Side-chain replacements in a minibinder against a CheW-like domain

The binder covers a largely hydrophobic surface of a CheW-like domain-containing protein from a Planctomycetota bacterium, formed by proline-containing loops, neighboring strands and part of a helix. All structures and effects on binding described here are computed, and none has been tested by experiment.

Target sequence: MSERGSHACSFRLDGRLFGFDLARVREVHPYSPWVPVPLAHRGIHGLVNLRGRIHLILNIRALLGLPEKAPSESDLLILFNETAGPSLGVVVDEIGGILPLAGPSLDSSGPLVASAMAAKDDMLTMVRAEALISAVSQREPDGGEKS

Starting binder sequence: SPAEAQRISDRIISLGQQILASILKEYLRGEDKQEEIDRLWRELMEAMRELREAGYEKDLEKILAELQ

Backbone model:
């Protein structure tokens, strides 16, 4: 039994409950000023220098196909564990807490969503943290194909 | 001058795109780009300072808050 995948770092986007494997999460950081990247994939939120380290922050709302929201000082960053190179993270609406991953789940073979499970009166949707950067490195279906 | 402000603004945009490209190369190719990313970031901060000092804070705010 691996300890990886036993708990989720949960968060909310558009009122819905999502999670990352807790083992993938380094920290939760408050709102920070960022530098946008013009003409980037819609899944790019921007660049943030946190304690001398440049982080690429992803717009996970856009990647999950959720309604867009104007940035807010109440937004939070979830920063991932990284061992080399620039660090990665996402912007989220709020933190939902640490939840055990015990009980039945509906597994997904999709690129970003790993599974879903009941969590009290909510549905916890588990997201593949490691797949997010790949999603923003691909051409967008609408904009990149024609000359 | 407006022409100078435009050139600095274009450089700010280009530097942001270069940093993103370097991050993606590091992820996709396993290349160590940290020194390049740090250098590009310093150039970006300097370009932003130059635009502000030239009196074009509104142009800088537009780049930082919304683009287009």
């Amino acid at each position: 039994m691996s300890e990886r995948g036993s708990h989720a770092c949960s968060f909310r986007l558009d009122g819905r409950l999502f999670g990352f494997d807790l083992a993938r999460v380094r920290e939760v950081h408050p709102y920070s000023p960022w530098v946008p990247v013009p003409l980037a994939h819609r899944g790019i939120h921007g660049l943030v220098n946190l304690r001398g380290r440049i982080h690429l922050i992803l717009n996970i709302r856009a990647l999950l196909g959720l309604p867009e929201k104007a940035p807010s000082e109440s937004d939070l960053l979830i920063l991932f564990n990284e061992t080399a190179g620039p660090s990665l993270g996402v912007v989220v609406d709020e933190i939902g807490g640490i939840l055990p991953l015990a009980g039945p789940s509906l597994d997904s073979s999709g690129p970003l969503v790993a599974s879903a499970m009941a969590a009290k009166d909510d549905m916890l949707t588990m997201v593949r943290a490691e797949a997010l950067i790949s999603a923003v490195s691909q051409r967008e279906p609408d904009g990149g194909e024609k000359s | 001058s407006p022409a100078e402000a435009q050139r600095i603004s274009d450089r700010i945009i280009s530097l942001g795109q270069q940093i993103l490209a370097s991050i993606l190369k590091e992820y996709l190719r396993g290349e160590d780009k940290q020194e390049e990313i740090d250098r590009l970031w310093r150039e970006l901060m300097e370009a932003m300072r130059e635009l502000r000092e030239a009196g074009y804070e509104k142009d800088l705010e537009k780049i930082l808050a919304e683009l287009q």

The binder has 68 residues in three helices. The first helix runs from the target's Pro38 loop, across strand residues Leu47 and Leu56, to Pro86 and helical Ile133. The second lies against target Val35, Asn49 and Ile54, and the third meets target Pro36 and Pro38.

1. Glu36Lys reverses a charge in the binder's second helix, where the glutamate has no lasting contact with the target. Binding holds steady in the model, and the starting design is retained. Lysine also stays clear of the target, which probably explains why the charge matters little.

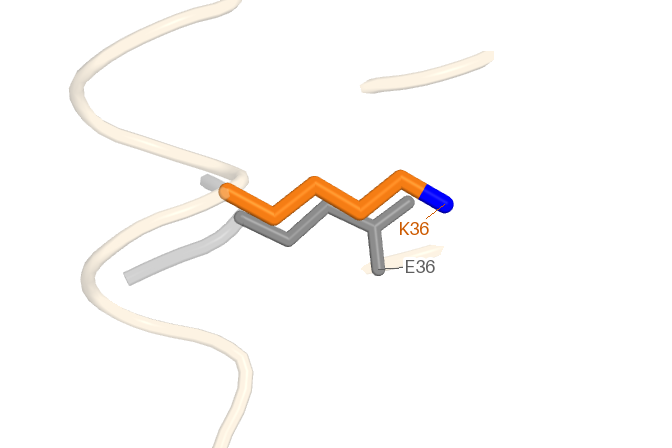
Glu36Lys, with no target residue near enough to draw; close-ups show the old side chain in gray, the new one in orange and target residues in blue. These views use one predicted model apiece and draw its polar contacts as dashes; a bond that most other predictions lack is treated as absent in the text.

2. Glu26Gln neutralizes a first-helix residue that lies against target Gly85 and Pro86 and hydrogen-bonds to the Gly85 backbone. The complex is predicted to stay about as stable, and the replacement is not kept. Glutamine only grazes Pro86, while binder Tyr27 settles against that proline. The lost hydrogen bond appears dispensable or compensated.

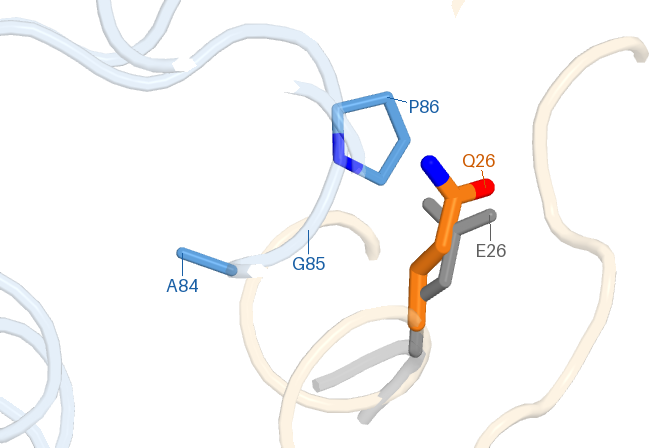
Glu26Gln beside target Ala84, Gly85 and Pro86.

3. Ile13Val shortens a first-helix side chain that rests on target Pro38. The modeled interaction is undisturbed, and isoleucine stays. Valine still reaches Pro38, and binder Tyr27 again meets target Pro86. The smaller branched side chain seems sufficient to cover the proline ring.

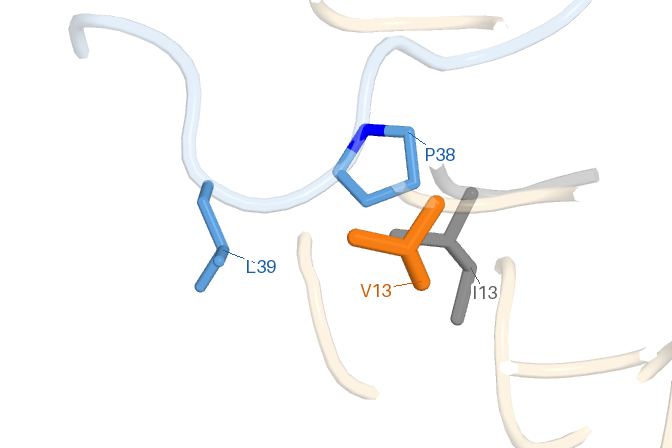
Ile13Val with target Pro38 and Leu39.

4. Leu28Glu introduces an acid in the first helix, where leucine only brushes target Ser137. Predicted affinity matches that of the best design so far, which is unchanged. Glutamate makes no persistent contact, and binder Tyr27 rests on target Pro86. Position 28 is probably peripheral enough to leave a charge in water.

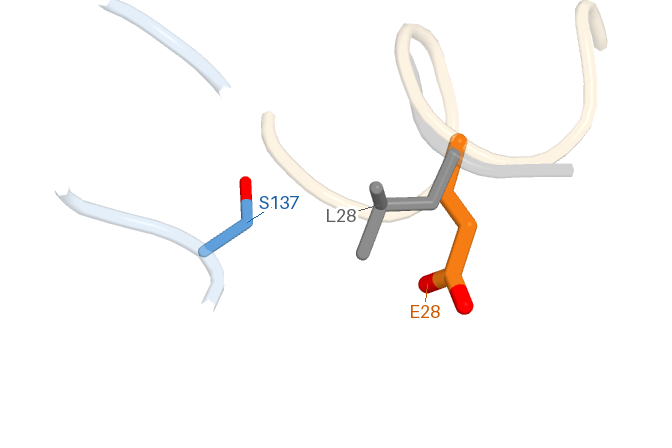
Leu28Glu near target Ser137.

5. Gln17Ile removes a first-helix amide that hydrogen-bonds to the backbone of target Pro38. The variant is expected to bind about as tightly as the starting design and is set aside. Isoleucine lightly touches target Val37 and Pro38, and the contact between binder Tyr27 and target Pro86 recurs. This hydrogen bond, too, seems inessential.

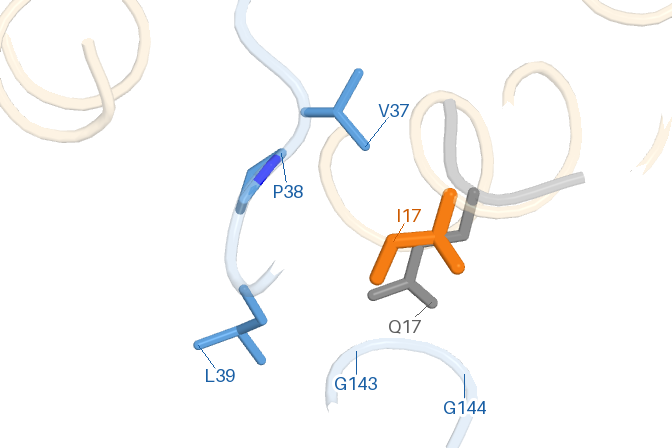
Gln17Ile with target Val37, Pro38, Leu39, Gly143 and Gly144.

6. Leu24Tyr places an aromatic ring in the first helix, where leucine contacts target Ile133 and Ser137. Modeled binding rises, and this variant becomes the best design so far. Tyrosine keeps those contacts, adds target Val136 and hydrogen-bonds to its backbone. Binder Tyr27 also meets target Pro86 and bonds to the Ser87 backbone. Fuller coverage of the target helix may help in this particular design, although the contacts do not single out a cause.

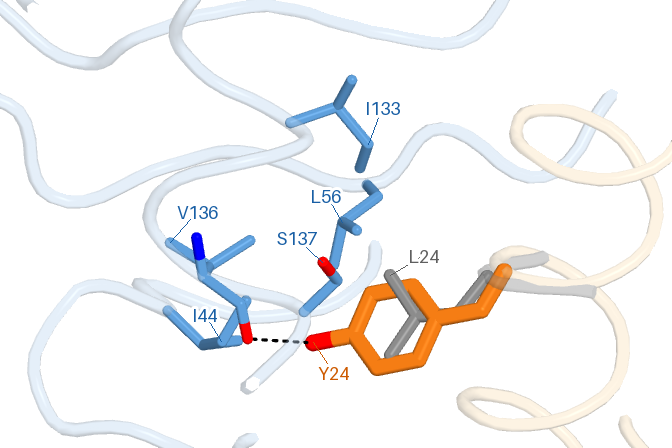
Leu24Tyr among target Ile44, Leu56, Ile133, Val136 and Ser137.

7. Gln17Trp puts a large ring in place of the glutamine bonded to the target's Pro38 backbone. Owing to this replacement, the predicted complex weakens, so glutamine stays. Tryptophan preserves the bond and spreads over target Val37, Leu39, Ala40 and Glu140. Binder Ile23 and Glu26 gain contact with target Pro86, but Tyr27 loses its bond to target Ser87. Since isoleucine is tolerated, the ring's bulk may shift the helix unfavorably despite the added contacts.

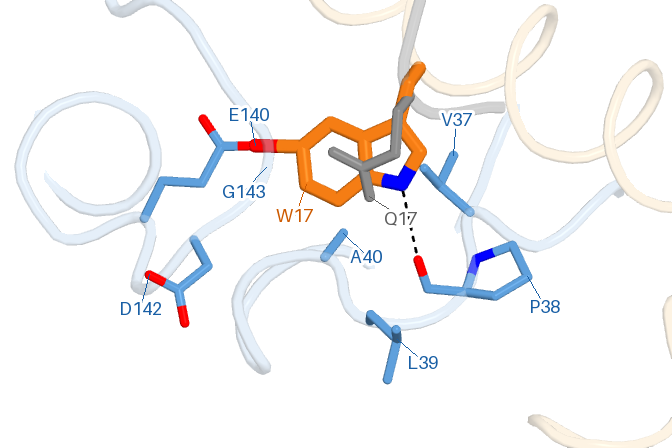
Gln17Trp with target Val37 to Ala40, Glu140, Asp142 and Gly143.

8. Gly16Pro alters a first-helix position where glycine scarcely reaches target Val37. The computed interaction is reinforced, and proline is carried forward with Tyr24. Its ring lies against target Val35, Val37 and Pro38, while binder Ile23 gains target Pro86 and binder Leu44 gains target Val35. Tyr24 loses target Ile133, and Tyr27 loses target Gly85 and the Ser87 bond. Proline usually disrupts helices, but here filling the space beside a nonpolar loop plausibly outweighs that cost.

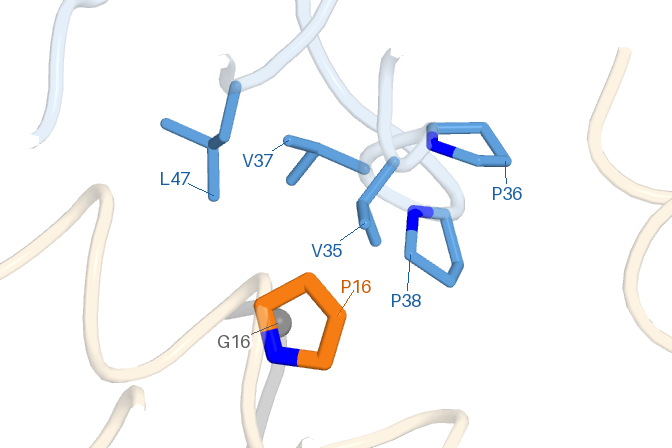
Gly16Pro with target Val35 to Pro38 and Leu47.

9. Ser22Asn exchanges small polar residues at a first-helix position with no stable target contact. Affinity appears unchanged in the prediction, and serine is retained. Asparagine likewise makes no lasting contact, so the interface probably senses little difference.

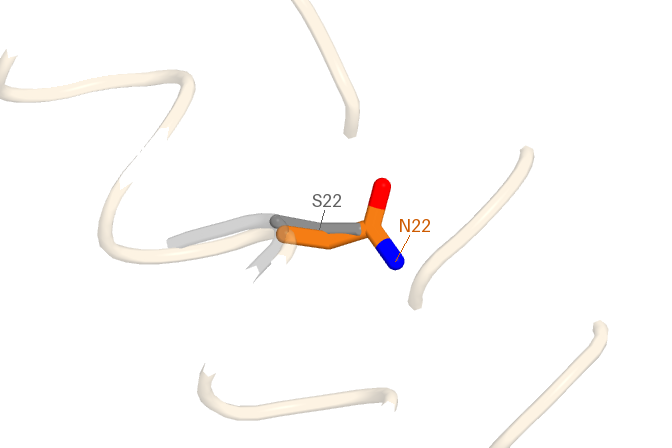
Ser22Asn, with no target residue close enough to show.

10. Trp41Asp replaces the large second-helix ring that sits on target Val35, Asn49 and Ile54 with a short acid. The variant is expected to bind far less tightly and is discarded. Aspartate hydrogen-bonds to Asn49 and touches Ile54 but loses Val35, while binder Tyr24 regains target Ile133. The likely cost is the loss of the indole's broad surface, perhaps compounded by a charge among nonpolar residues.

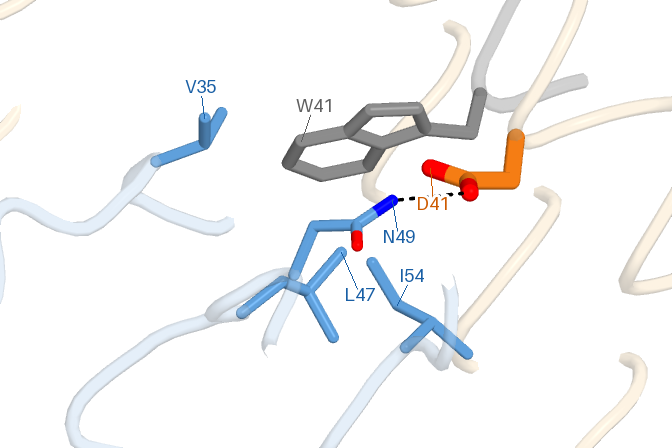
Trp41Asp facing target Val35, Leu47, Asn49 and Ile54.

11. Gln6Arg adds a positive charge early in the first helix, where glutamine does not engage the target. Binding remains level in the model, and the replacement is not adopted. Arginine finds no partner on the target either, consistent with a position outside the interface.

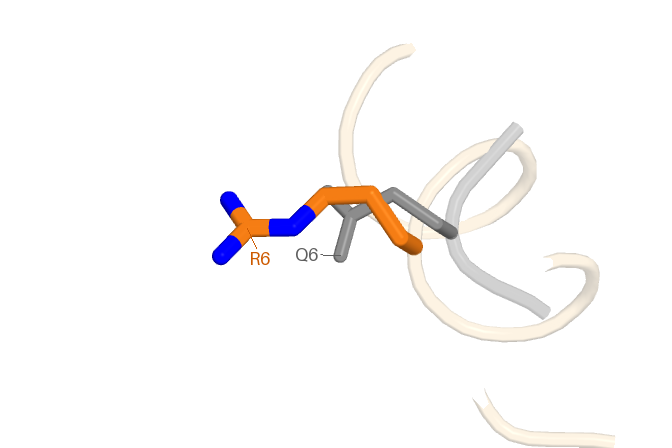
Gln6Arg, with no target residue within drawing range.

12. Tyr24Phe removes the hydroxyl from the binder residue that lies on target Val136 and Ser137 and bonds to the Val136 backbone. The complex is computed to hold together as before, and tyrosine stays. Phenylalanine contacts target Ile133, Val136 and Ser137, and binder Gln68 reaches target Pro36. Nonpolar contact apparently suffices without the hydrogen bond.

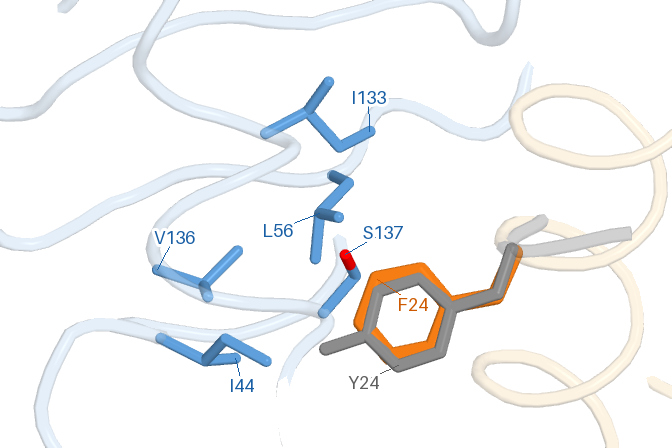
Tyr24Phe among target Ile44, Leu56, Ile133, Val136 and Ser137.

13. Trp41Phe substitutes a smaller aromatic ring for the one covering target Val35, Asn49 and Ile54. The predicted interaction is severely undermined, and tryptophan is retained. Phenylalanine touches the same residues, but binder Pro16 and Met48 both lose target Val35. New contacts from binder Gln17, Tyr24 and Glu26 to target Val37, Ile133 and Pro86, respectively, do not compensate. Taken with the aspartate variant, this suggests that the site needs the full size and shape of the indole.

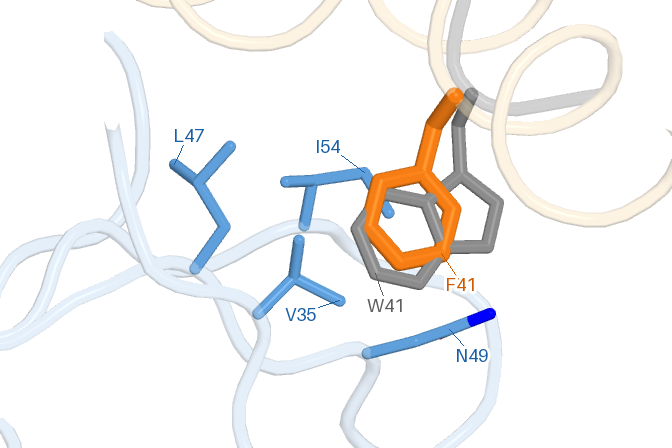
Trp41Phe facing target Val35, Leu47, Asn49 and Ile54.

14. Leu60Tyr enlarges a third-helix residue that has no sustained target contact. Predicted affinity is higher than that of the best design so far, and Tyr60 joins Pro16 and Tyr24. The tyrosine only skims target Pro36. Binder Leu64 gains target Pro38, while binder Leu67 loses both prolines. These contacts do not readily explain the gain, which may come indirectly from how the third helix sits.

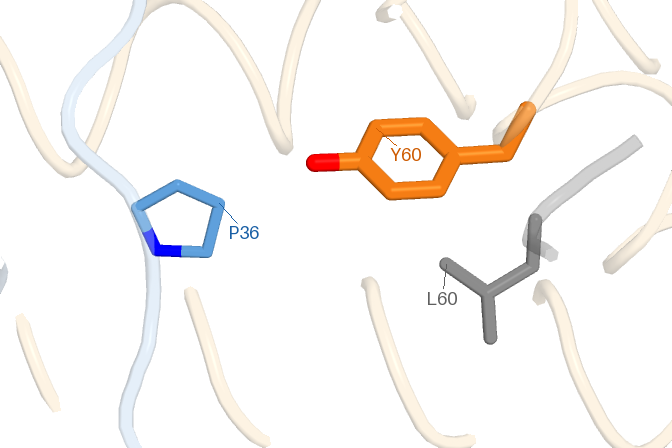
Leu60Tyr near target Pro36.

15. Tyr27Met puts a flexible side chain in place of the first-helix ring spanning target Pro86 and Ile133. The variant is predicted to bind as tightly as the best design so far, which stands. Methionine keeps Ile133 and trades Pro86 for target Leu88, while binder Leu28 also reaches Ile133. This patch seems to accept either form of hydrophobic cover.

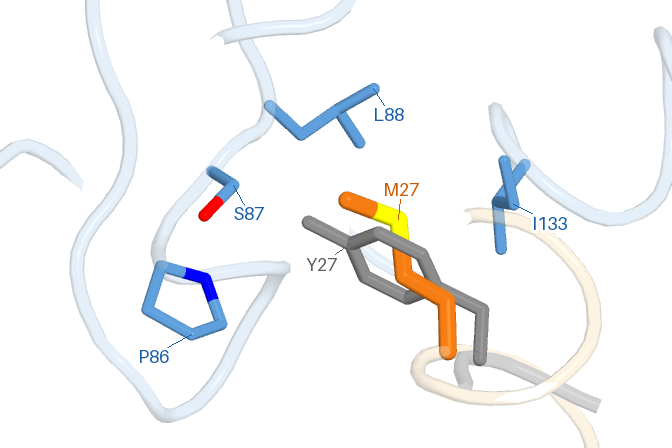
Tyr27Met with target Pro86, Ser87, Leu88 and Ile133.

16. Tyr24Leu restores the original binder residue where tyrosine contacts target Val136 and Ser137 and bonds to the Val136 backbone. Binding is about the same according to the model, and tyrosine is kept. Leucine contacts only target Ile133. The earlier advantage of tyrosine is not evident with Pro16 and Tyr60 present, so it may depend on the rest of the binder.

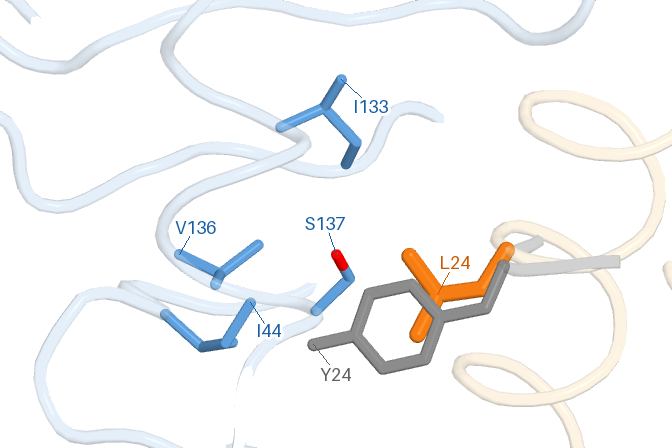
Tyr24Leu with target Ile44, Ile133, Val136 and Ser137.

17. Ile19Val trims a first-helix side chain that leans on target Leu47. The modeled complex is essentially as stable, and isoleucine remains. Valine preserves the contact, suggesting that the extra carbon contributes little.

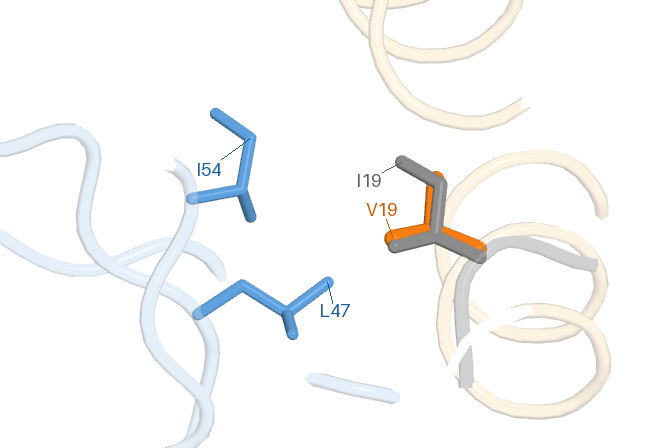
Ile19Val beside target Leu47 and Ile54.

18. Tyr60Trp further enlarges the third-helix residue that skims target Pro36. Due to this replacement, the interaction is weaker in the prediction, and tyrosine is retained. Tryptophan makes no steady target contact, binder Leu64 moves from target Pro38 to Pro36, and binder Pro16 gains Pro38. Both leucine and tryptophan at position 60 leave Leu64 off Pro38, so tyrosine may position the third helix best, though the link is uncertain.

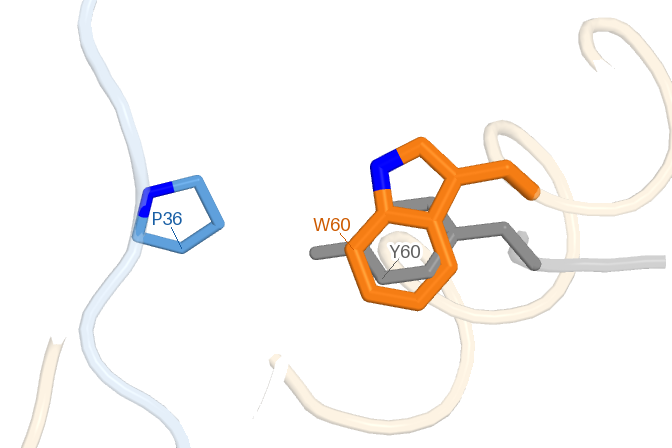
Tyr60Trp near target Pro36.

19. Leu20Met lengthens a first-helix side chain nestled among target Val37, Ile44 and Leu56. Computed affinity is comparable to that of the best design so far, and leucine stays. Methionine keeps these partners and adds target Ala40. Binder Pro16, Tyr24 and Tyr27 gain target Pro38, Leu56 and Gly85, respectively, while Pro16 and Leu44 lose target Val35 and Ile23 loses target Pro86. The gains and losses appear to cancel.

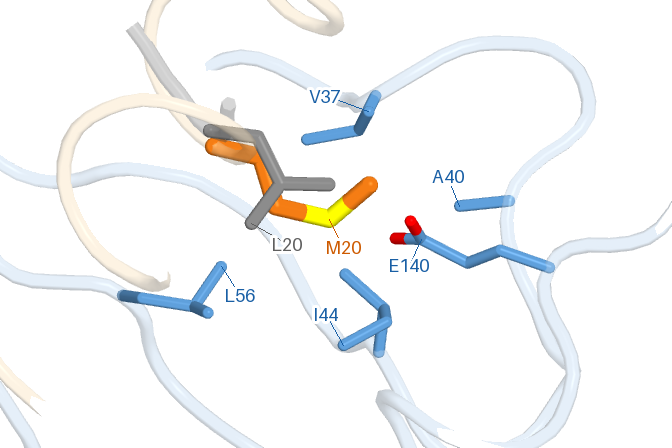
Leu20Met among target Val37, Ala40, Ile44, Leu56 and Glu140.

The best design overall is variant 14, which carries Gly16Pro, Leu24Tyr and Leu60Tyr. It is predicted to bind far better than the starting design, and its interface is modeled with confidence.

Final binder sequence: SPAEAQRISDRIISLPQQILASIYKEYLRGEDKQEEIDRLWRELMEAMRELREAGYEKDYEKILAELQ

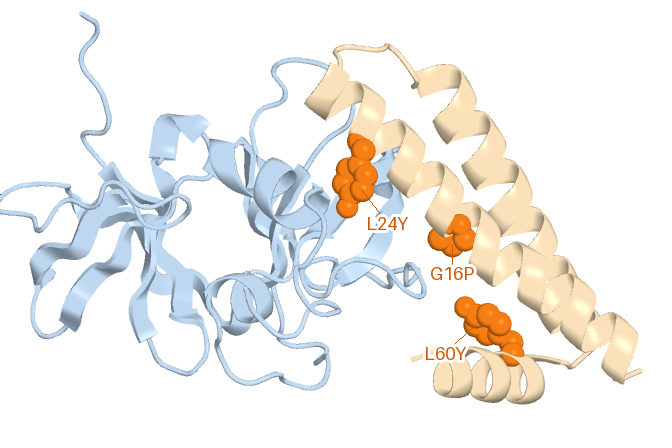
The final complex, with the target in pale blue, the binder in pale orange and side chains that differ from the start as orange spheres.

Against this target, the predictions favor closely fitted nonpolar side chains. The clearest requirement is tryptophan at binder position 41, over target Val35, Leu47, Asn49 and Ile54. Proline is preferred to glycine at binder position 16, beside target Val35 and Val37. Tyrosine is preferred to leucine or tryptophan at binder position 60, although it makes little direct contact.

The remaining hydrophobic positions tested in the first helix allow more latitude. Isoleucine or valine serves at 13 and 19, against target Pro38 and Leu47, and leucine or methionine serves at 20. Tyrosine or methionine covers target Ile133 from position 27. Tyrosine at 24 helps early, but phenylalanine and leucine match it in later designs. Binder Ile23, Ile37, Leu44, Met48 and Leu64 complete the nonpolar face, and Gln34 bonds to target Arg53, but none of these is varied.

The backbone hydrogen bonds tested from binder positions 17, 24 and 26 each appear dispensable, and the polar replacements at 6, 22, 28 and 36 make little predicted difference. The models argue against shrinking Trp41, even to another aromatic residue, and against tryptophan at 17 or 60.